# Fitting a nanobody to the surface of a thioredoxin

A small, soluble protein offers a binder a surface already well served by water. Nonpolar groups must fit closely to repay their burial, and polar groups need new partners for the water they give up. Here that surface belongs to a thioredoxin from Syntrophaceae, and the binder is a nanobody (VHH) of 117 residues.

Target sequence: MDVNQNELRKLAVVTPGLETQSEADFRKALSGGKPMVVDFGSNSCIPCRQLRPVLQTIRKDYAGKLEVLIIDIRNNQKLAAEYQIQMIPTVVFFDPAGKEVFRHQGFMSEEKVKDQLTKMRVV

Starting nanobody: QVQLQESGGGLVQPGGSLRLSCAASGSISSIPWVGWYRQAPGKQREPVAISKGGGSTDYAEPVKGRFTISRDNAQNKVYLQMNSLKPEDTAVYYCWLFDEALLRFSWGQGTQVTVSS

This is the structural model for those sequences.
């Protein structure tokens, strides 16, 4: 289902945080004491676009318990290199201490994301 | 997937110069982003230089005016010319590229640069 720009703005009022995040946002979240899920991707990448609604649902379902960031590699090549991203999309999971504990290359379904969060004891 | 191998590192005195070379196993003529990163002991990797599509380049502040990235598409090589080297430039230097058609990054294995008396 295609959503036009006006509908997206209405959704943003109801579900804020639908846009991509900066390196500063990443550093703040990494030291923020919560688990974090980070998507490294690009708008020019079909599986990356398919992943965004999954991550929007996760952000909503785990609000207050988990940080969910969407990092556009076009504007954040430094972060992609730092974490040695091999392909996009790549979804990286961090524990509350900021340590990477898991990553998945390619599209990741909502079920698989929730399964990983359960393994990390995010409730 | 393109493989990358760096060379040209070594020991050099402060104020000296080195030219790093990064050999690609395949064509780089259609690769939009190539770059160099470095990692000093006990530190995270940091960007050094990026060559973007359209010929623009960008450099980390500590190296601006001293380092120059270039590429030779005919030989499938990327270079980093490093002038006026300082001890703080001591690091392992890695080249990388992003293949947009494959949605993949390739990383080199690194070459050591040591700037010391």
């Amino acid at each position: 289902m295609d959503v036009n720009q006006n509908e997206l703005r209405k959704l943003a009022v109801v579900t804020p945080g639908l846009e991509t995040q900066s390196e500063a946002d990443f550093r703040k979240a990494l030291s923020g004491g919560k688990p974090m899920v980070v998507d490294f991707g690009s708008n020019s990448c079909i599986p990356c676009r398919q992943l965004r609604p999954v991550l929007q649902t996760i952000r909503k379902d785990y609000a207050g318990k988990l940080e969910v960031l969407i990092i556009d590699i076009r504007n954040n090549q430094k972060l992609a290199a730092e974490y040695q991203i091999q392909m996009i999309p790549t979804v990286v999971f961090f524990d509350p201490a900021g340590k990477e504990v898991f990553r998945h290359q390619g599209f990741m379904s909502e079920e698989k994301v929730k399964d990983q969060l359960t393994k990390m004891r995010v409730v | 997937q393109v493989q990358l191998q760096e060379s040209g590192g070594g020991l050099v005195q402060p104020g000296g110069s080195l030219r790093l070379s990064c050999a690609a196993s395949g064509s780089i003529s259609s690769i939009p982003w190539v770059g160099w990163y470095r990692q000093a002991p006990g530190k995270q990797r940091e960007p050094v230089a990026i060559s973007k599509g359209g010929g623009s380049t960008d450099y980390a502040e500590p190296v601006k005016g001293r380092f120059t990235i270039s590429r030779d598409n005919a030989q499938n090589k990327v270079y980093l010319q490093m002038n006026s080297l300082k001890p703080e430039d001591t690091a392992v230097y890695y080249c990388w590229l992003f293949d947009e058609a494959l949605l993949r990054f390739s990383w080199g294995q690194g070459t050591q640069v040591t700037v010391s008396s």

Every complex described is a model, and every binding outcome is predicted from such models, not measured. Numbering runs sequentially along each chain and follows no antibody scheme. Each variant is compared with the parent, the best design so far. The first parent is the starting nanobody, which has no reliable placement on the target.

## The CDR2 and CDR3 loops

Here is the takeaway for p.Ile50Leu/p.Leu103Ser: predicted binding deteriorates. The changes rearrange a nonpolar side chain in CDR2 and put a small polar one in CDR3. Neither parent nor variant docks convincingly, so no contact accounts for the difference.

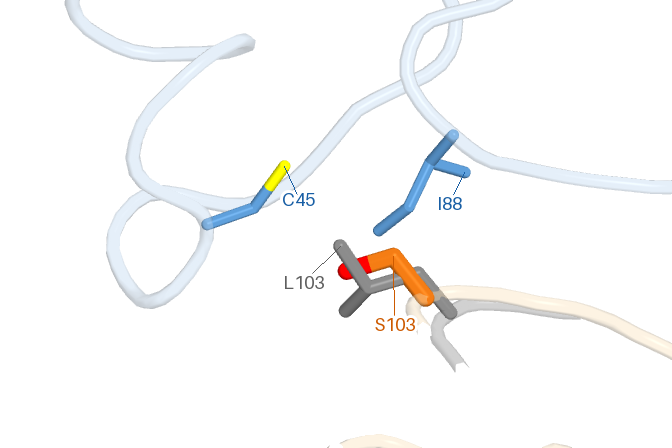
Close-up of p.Leu103Ser near target Cys45 and Ile88, with the old side chain gray, the new one orange and target residues blue. These views use one predicted model apiece and draw its polar contacts as dashes; the text counts only contacts that most of the models share.

In silico, p.Glu100Pro should lower affinity for the target. Proline removes a negative charge from CDR3 and constrains its backbone, but without a dependable complex, neither effect can be singled out.

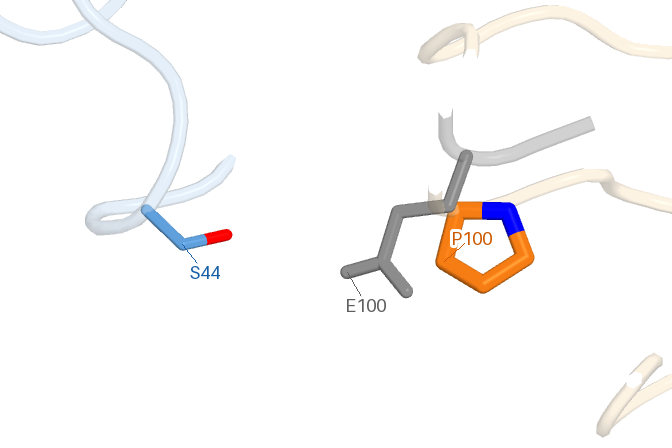
Close-up of p.Glu100Pro near target Ser44.

In the p.Glu100Lys/p.Leu103Phe variant, the binder's predicted hold on the target is weaker. CDR3 undergoes a charge reversal and gains an aromatic ring. The binder's position remains uncertain, leaving the loss unexplained.

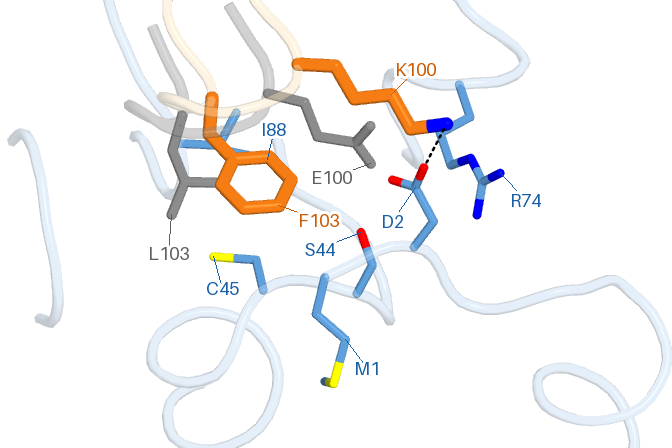
Close-up of p.Glu100Lys/p.Leu103Phe with target residues including Ser44, Cys45, Arg74 and Ile88.

Taken on its own, p.Leu103Pro appears to disfavor binding in the model. Proline lacks the amide hydrogen that lets a backbone donate a hydrogen bond, a possible handicap in CDR3, although there are still no trustworthy contacts to inspect.

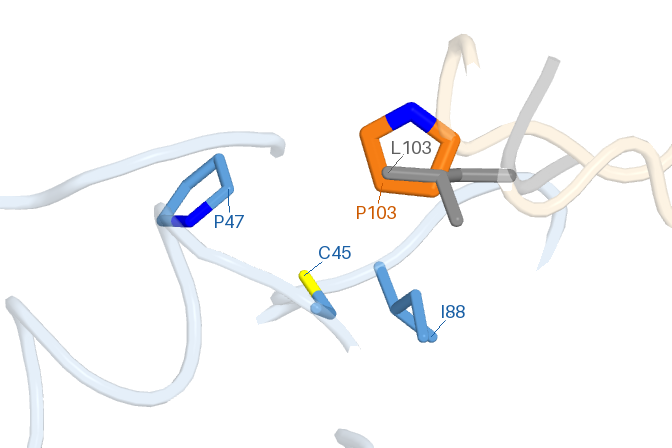
Close-up of p.Leu103Pro near target Cys45, Pro47 and Ile88.

For p.Arg104Trp/p.Phe105Tyr, the takeaway is that computed binding deteriorates. Trading a CDR3 charge for a large ring and adding a hydroxyl next door yields no settled complex. The starting nanobody remains the parent.

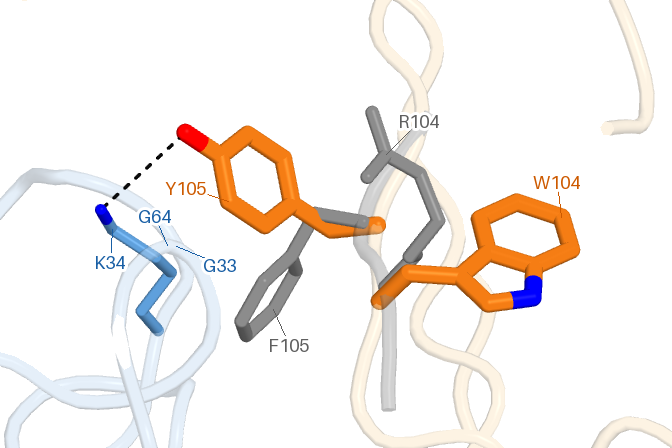
Close-up of p.Arg104Trp/p.Phe105Tyr with target Gly33, Lys34 and Gly64, the parent laid onto the variant's pose.

## Position 50 and its surroundings

In silico, p.Ile50Lys should raise affinity for the target. A well-defined complex now emerges. The CDR2 lysine hydrogen-bonds to the backbone of target Arg74, and it both packs against and hydrogen-bonds to Gln77, in a target helix. Isoleucine's side chain can make no hydrogen bonds, so this part of the target seems to reward a polar partner. The variant becomes the parent.

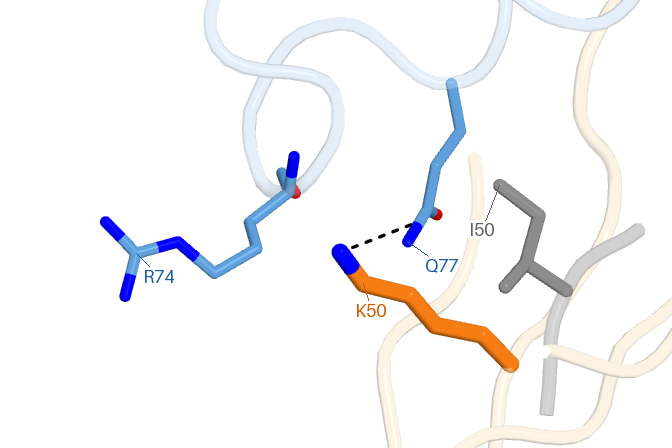
Close-up of p.Ile50Lys with target Arg74 and Gln77.

In the p.Lys50Ser/p.Lys52Val variant, the binder's modeled hold is much stronger. Ser50 keeps a hydrogen bond to target Gln77 but gives up the lysine's other contacts, while position 52 has no persistent contact before or after. Binder Trp33 now packs on Gln77 and binder Trp96 ceases to. Binder Tyr37 and Phe105 lose touch with target Ala81 and Ile85, respectively.

The short serine may leave room for Trp33, and shedding lysines may ease repulsion from target Arg74 and Lys78. Neither change can be credited separately, and both are carried forward.

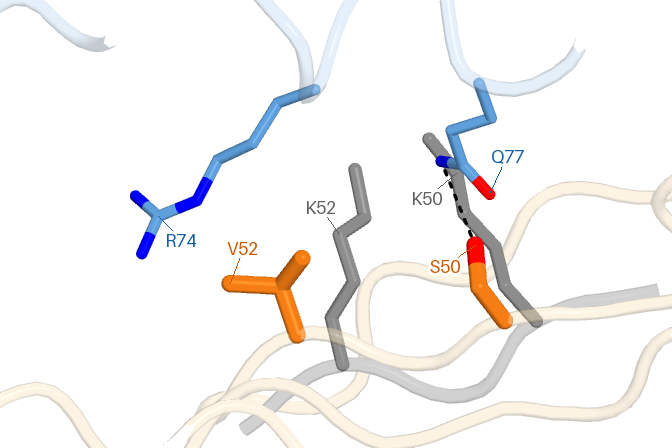
Close-up of p.Lys50Ser/p.Lys52Val with target Arg74 and Gln77.

Taken together, p.Ser30Gly/p.Pro32His/p.Ser50Ile appears to disfavor binding strongly, and the model no longer places the binder reliably. The two CDR1 positions have no lasting target contact in the parent, whereas Ser50 bonds to target Gln77. Losing that hydroxyl is a plausible cause, though an altered CDR1 could contribute.

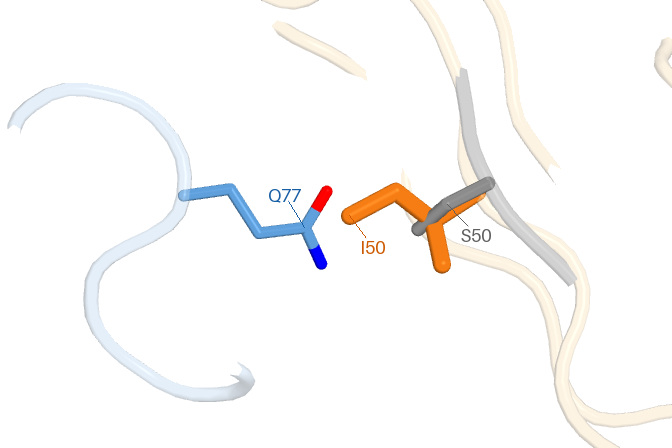
Close-up of p.Ser50Ile with target Gln77, the variant laid onto the parent's pose.

## The CDR3 backbone and its side chains

The takeaway for p.Leu103Phe is that predicted binding deteriorates. In the parent, Leu103 lies against target Cys45, Pro47 and Ile88, and forms a main-chain hydrogen bond with Ile88. Phenylalanine retains all of these, so the contacts alone do not explain the loss. Its flat, rigid ring may suit this nonpolar patch less well than leucine's branched chain.

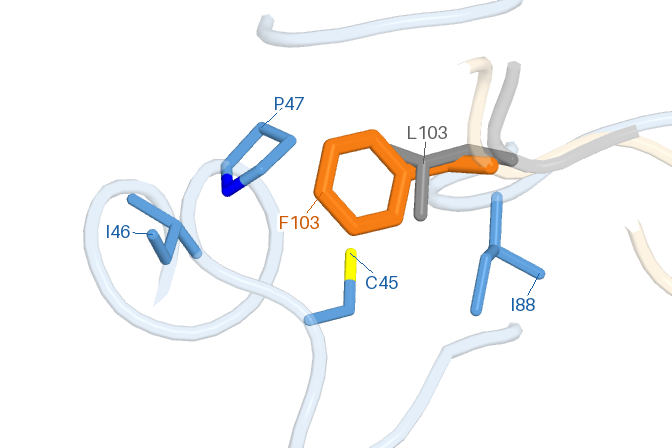
Close-up of p.Leu103Phe with target Cys45, Ile46, Pro47 and Ile88.

In silico, p.Asp58Leu/p.Leu103Ser/p.Phe105Asp should sharply lower affinity, and the docking becomes unreliable. In the parent, Asp58 of CDR2 only grazes target Gln77. Phe105, however, packs on target Ile73 and Gln86 and pairs its backbone with Gln86, much as Leu103 does with Ile88. Making both CDR3 residues small and polar probably strips away the packing that supports this pairing, though the three changes are not separated.

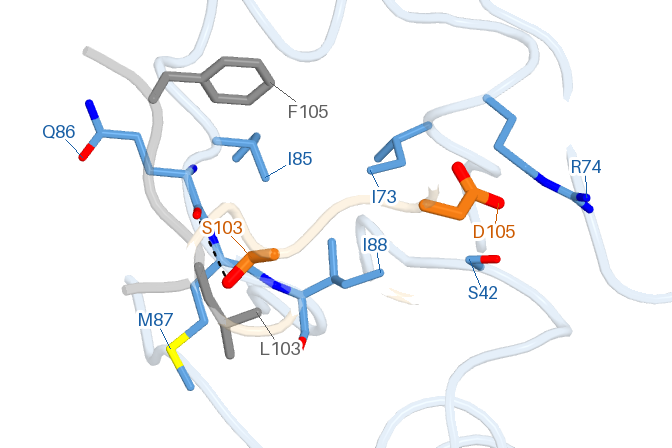
Close-up of p.Leu103Ser/p.Phe105Asp with target residues including Ile73, Gln86, Met87 and Ile88.

## Loop positions around the rim

In the p.Pro32Glu/p.Asp58Tyr/p.Leu102Ser variant, the binder's predicted hold is essentially unchanged. Tyr58 packs against target Gln77, which aspartate scarcely reaches, and binder Tyr37 regains target Ala81. Positions 32 in CDR1 and 102 in CDR3 make no stable target contact in either design. The added packing brings no net gain, and the parent stays.

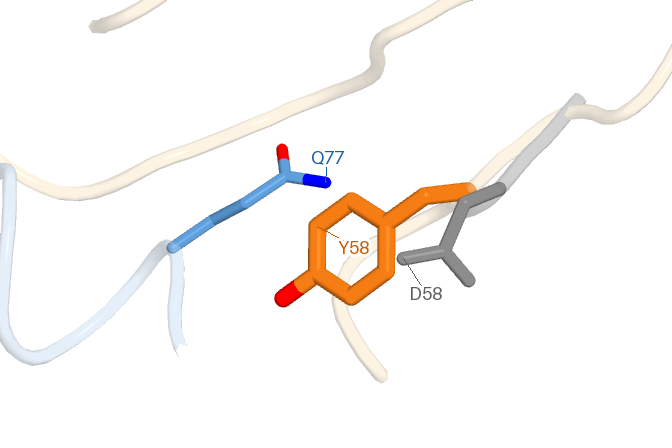
Close-up of p.Asp58Tyr with target Gln77.

Taken on its own, p.Gly53Ser appears to be binding-neutral in the model. Neither residue engages the target consistently, and CDR2 seems to accommodate the small side chain. The change is not kept.

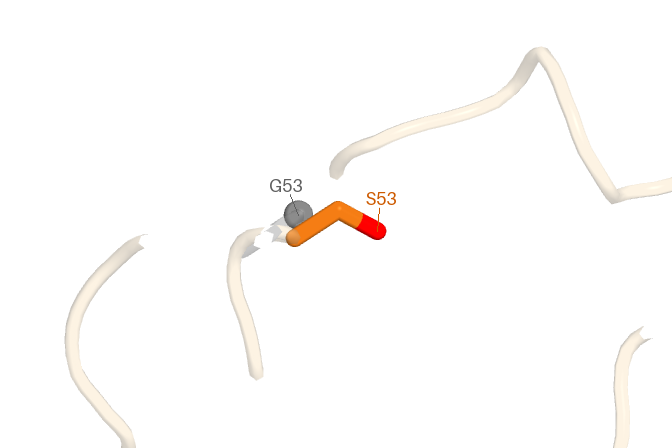
Close-up of p.Gly53Ser, with no target residue near enough to draw.

Here is the takeaway for p.Pro32Glu/p.Leu102Ser: predicted binding deteriorates markedly. Neither position holds a target contact, and binder Phe105 and Trp107 actually gain packing on target Ile85 and Ala81, respectively. The contacts do not explain the fall, which may arise from loop shape. This variant differs from the earlier neutral triple change only in lacking Tyr58, so that tyrosine seems to offset the cost of this pair.

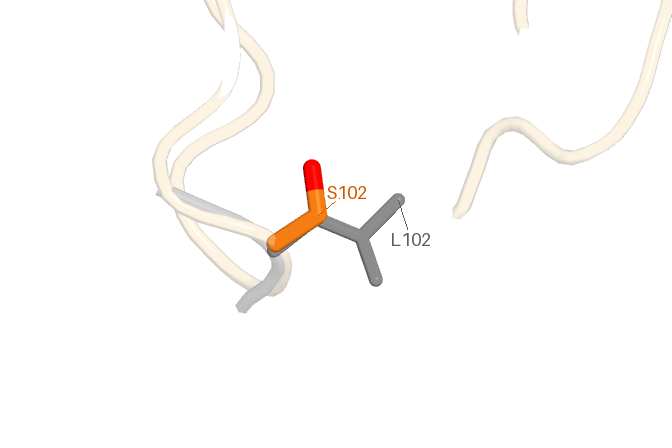
Close-up of p.Leu102Ser, with no target residue near enough to draw.

In silico, p.Ser30Gly/p.Pro32Glu/p.Val52Asp should raise affinity for the target. None of these CDR1 and CDR2 positions touches the target steadily, before or after, so any explanation is indirect. The added negative charges may complement target Arg74 and Lys78 at a distance, or CDR1 may settle into a better shape. All three changes pass into the new parent. Glu32 is evidently compatible with a gain, which casts suspicion on Ser102 in the preceding variant without proving it responsible.

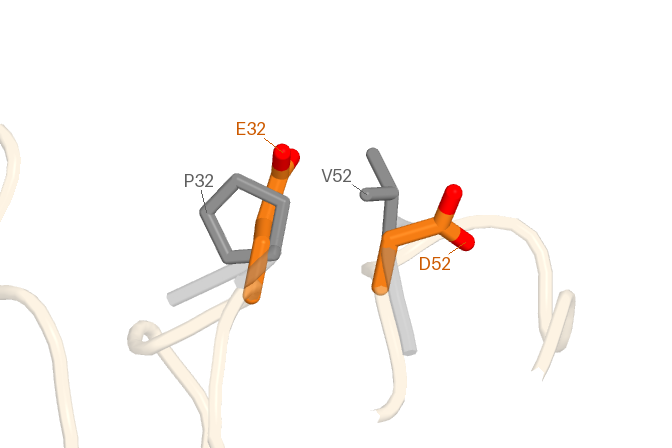
Close-up of p.Pro32Glu/p.Val52Asp, with no target residue near enough to draw.

## The aromatic side chains and the face toward Gln77

In the p.Trp33Asn variant, the binder's predicted hold is far weaker, with no credible docking left. The parent's CDR1 tryptophan spreads across target Ile73, Arg74 and Gln77. A broad indole can cover both an aliphatic residue and the carbon stems of polar ones, whereas asparagine is probably too small and polar. Because the change is made alone, the evidence for Trp33 is direct.

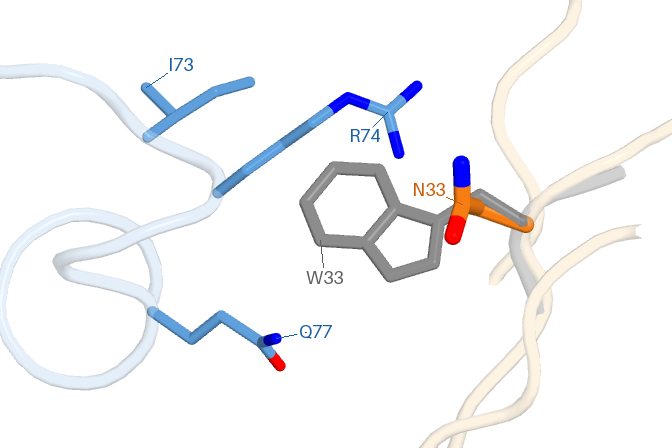
Close-up of p.Trp33Asn with target Ile73, Arg74 and Gln77, the variant laid onto the parent's pose.

Taken as a pair, p.Glu32His/p.Phe105Tyr appears to disfavor binding heavily, and the modeled complex becomes uncertain. Glu32 has no regular target partner, but Phe105 packs on target Ile73 and Gln86. An added hydroxyl may be awkward in that setting. Histidine at position 32 also appears in an earlier poorly ranked variant, so either change could be responsible.

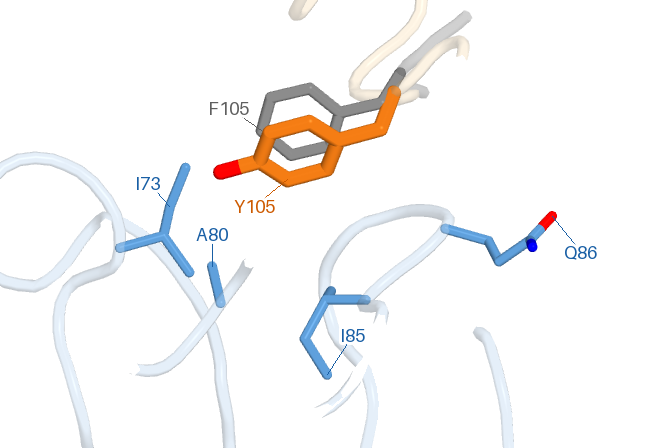
Close-up of p.Phe105Tyr with target Ile73, Ala80, Ile85 and Gln86.

For p.Gly30Ser/p.Ser50Ile/p.Phe105Tyr, the takeaway is that computed binding deteriorates greatly, although the binder still docks. Position 30 remains without a steady contact. Ile50 packs on target Gln77 and Lys78 in place of serine's hydrogen bond. Tyr105 keeps its packing and backbone bond with target Gln86, hydrogen-bonds to Gln77, and exchanges Ile73 for Ile85.

The rest of the interface shifts too. Binder Asp58 forms a salt bridge with target Lys78, and binder Trp96 reaches target Gln77 and Ala81. Meanwhile, binder Trp33, Gln44 and Arg45 lose target Ile73, Glu82 and Ala81, respectively. The new contacts apparently fail to repay those lost, perhaps especially the aromatic cover over Ile73.

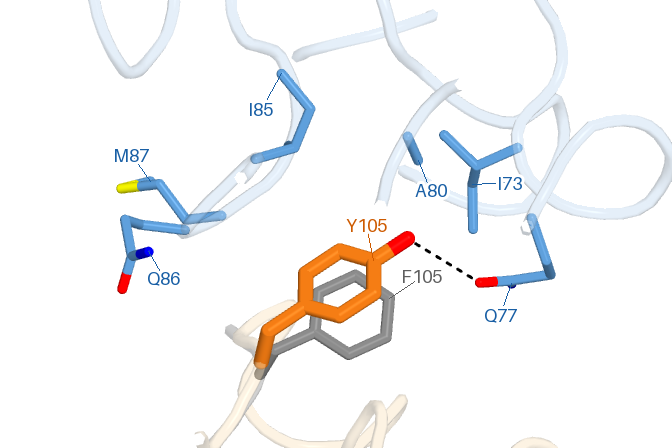
Close-up of p.Phe105Tyr with target residues including Ile73, Gln77, Ile85 and Gln86.

In silico, p.Asp58Asn should not appreciably alter affinity. Acid and amide alike just brush target Gln77, suggesting that this charge matters little in the parent, which is retained.

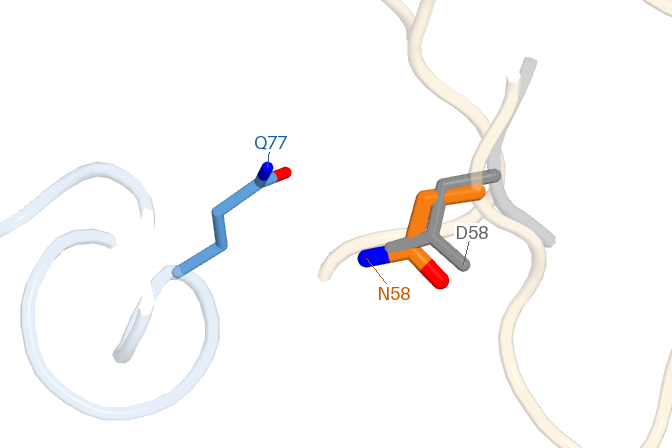
Close-up of p.Asp58Asn with target Gln77.

In the p.Ser50Leu/p.Phe98Lys variant, the binder's predicted hold is much weaker, and its placement is no longer dependable. Leucine cannot reproduce serine's hydrogen bond to target Gln77, and lysine puts a charge where CDR3 Phe98 packs on target Ile88. Either mismatch could be costly, and the parent stands.

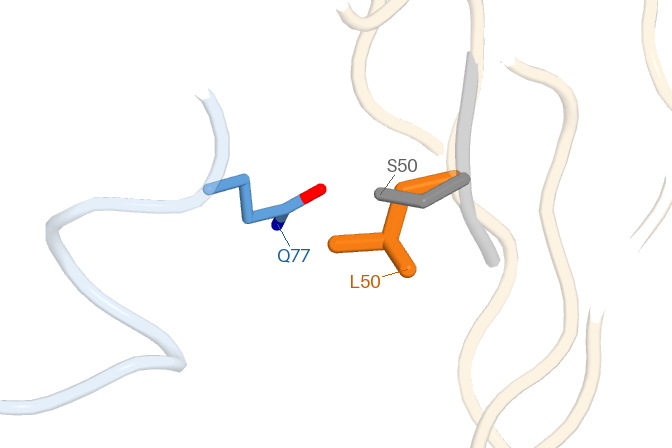
Close-up of p.Ser50Leu with target Gln77, the variant laid onto the parent's pose.

## What this surface asks of a binder

The best design overall carries p.Ser30Gly/p.Pro32Glu/p.Ile50Ser/p.Lys52Asp relative to the start. Its predicted binding is far better, and its interface is modeled with confidence.

Final nanobody: QVQLQESGGGLVQPGGSLRLSCAASGSISGIEWVGWYRQAPGKQREPVASSDGGGSTDYAEPVKGRFTISRDNAQNKVYLQMNSLKPEDTAVYYCWLFDEALLRFSWGQGTQVTVSS

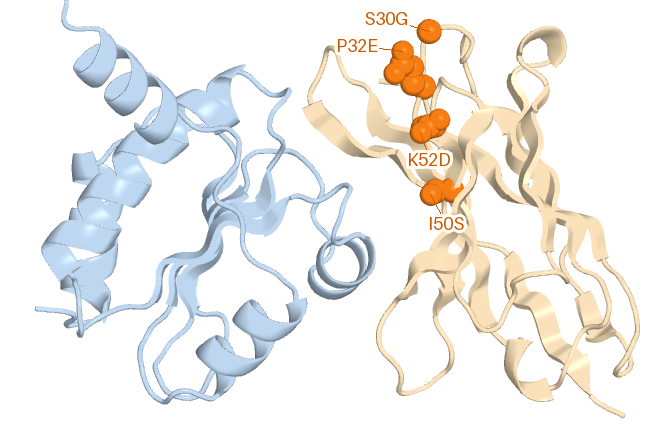
The whole final complex, with the target pale blue, the binder pale orange and side chains that differ from the start shown as orange spheres.

The predictions favor a CDR3 that pairs its backbone with the target loop at Gln86 and Ile88 and surrounds those bonds with nonpolar packing. Leucine at binder position 103 suits target Cys45, Pro47 and Ile88 better than phenylalanine does. Binder Phe105 covers target Ile73 and Gln86, and Phe98 adds to the packing on Ile88, though neither is tested alone. Binder Arg104 rests on target Met87, while Glu100 forms a salt bridge with target Arg74, consistent with the losses that accompany proline or lysine there.

Around target Gln77, the models favor a broad aromatic at binder position 33 and a hydrogen-bonding side chain at 50, with serine in the best design. The framework completes the interface: binder Tyr37 meets target Ala81, Gln44 meets Glu82, Arg45 meets Ala81 and Gln84, Pro47 meets Gln77 and Lys78, and Trp107 meets Gln86. At the rim, binder Gly30, Glu32 and Asp52 are favored as a set, while positions 53 and 58 tolerate conservative changes.

The predictions argue against shrinking Trp33, placing aliphatic residues at 50, or putting polar residues in place of the nonpolar ones in CDR3. Tyr105 and His32 also warrant caution, although they occur only alongside other changes. An added contact is no guarantee of better predicted binding on this target: the favored designs set polar groups against Gln77 while keeping the neighboring nonpolar patch covered.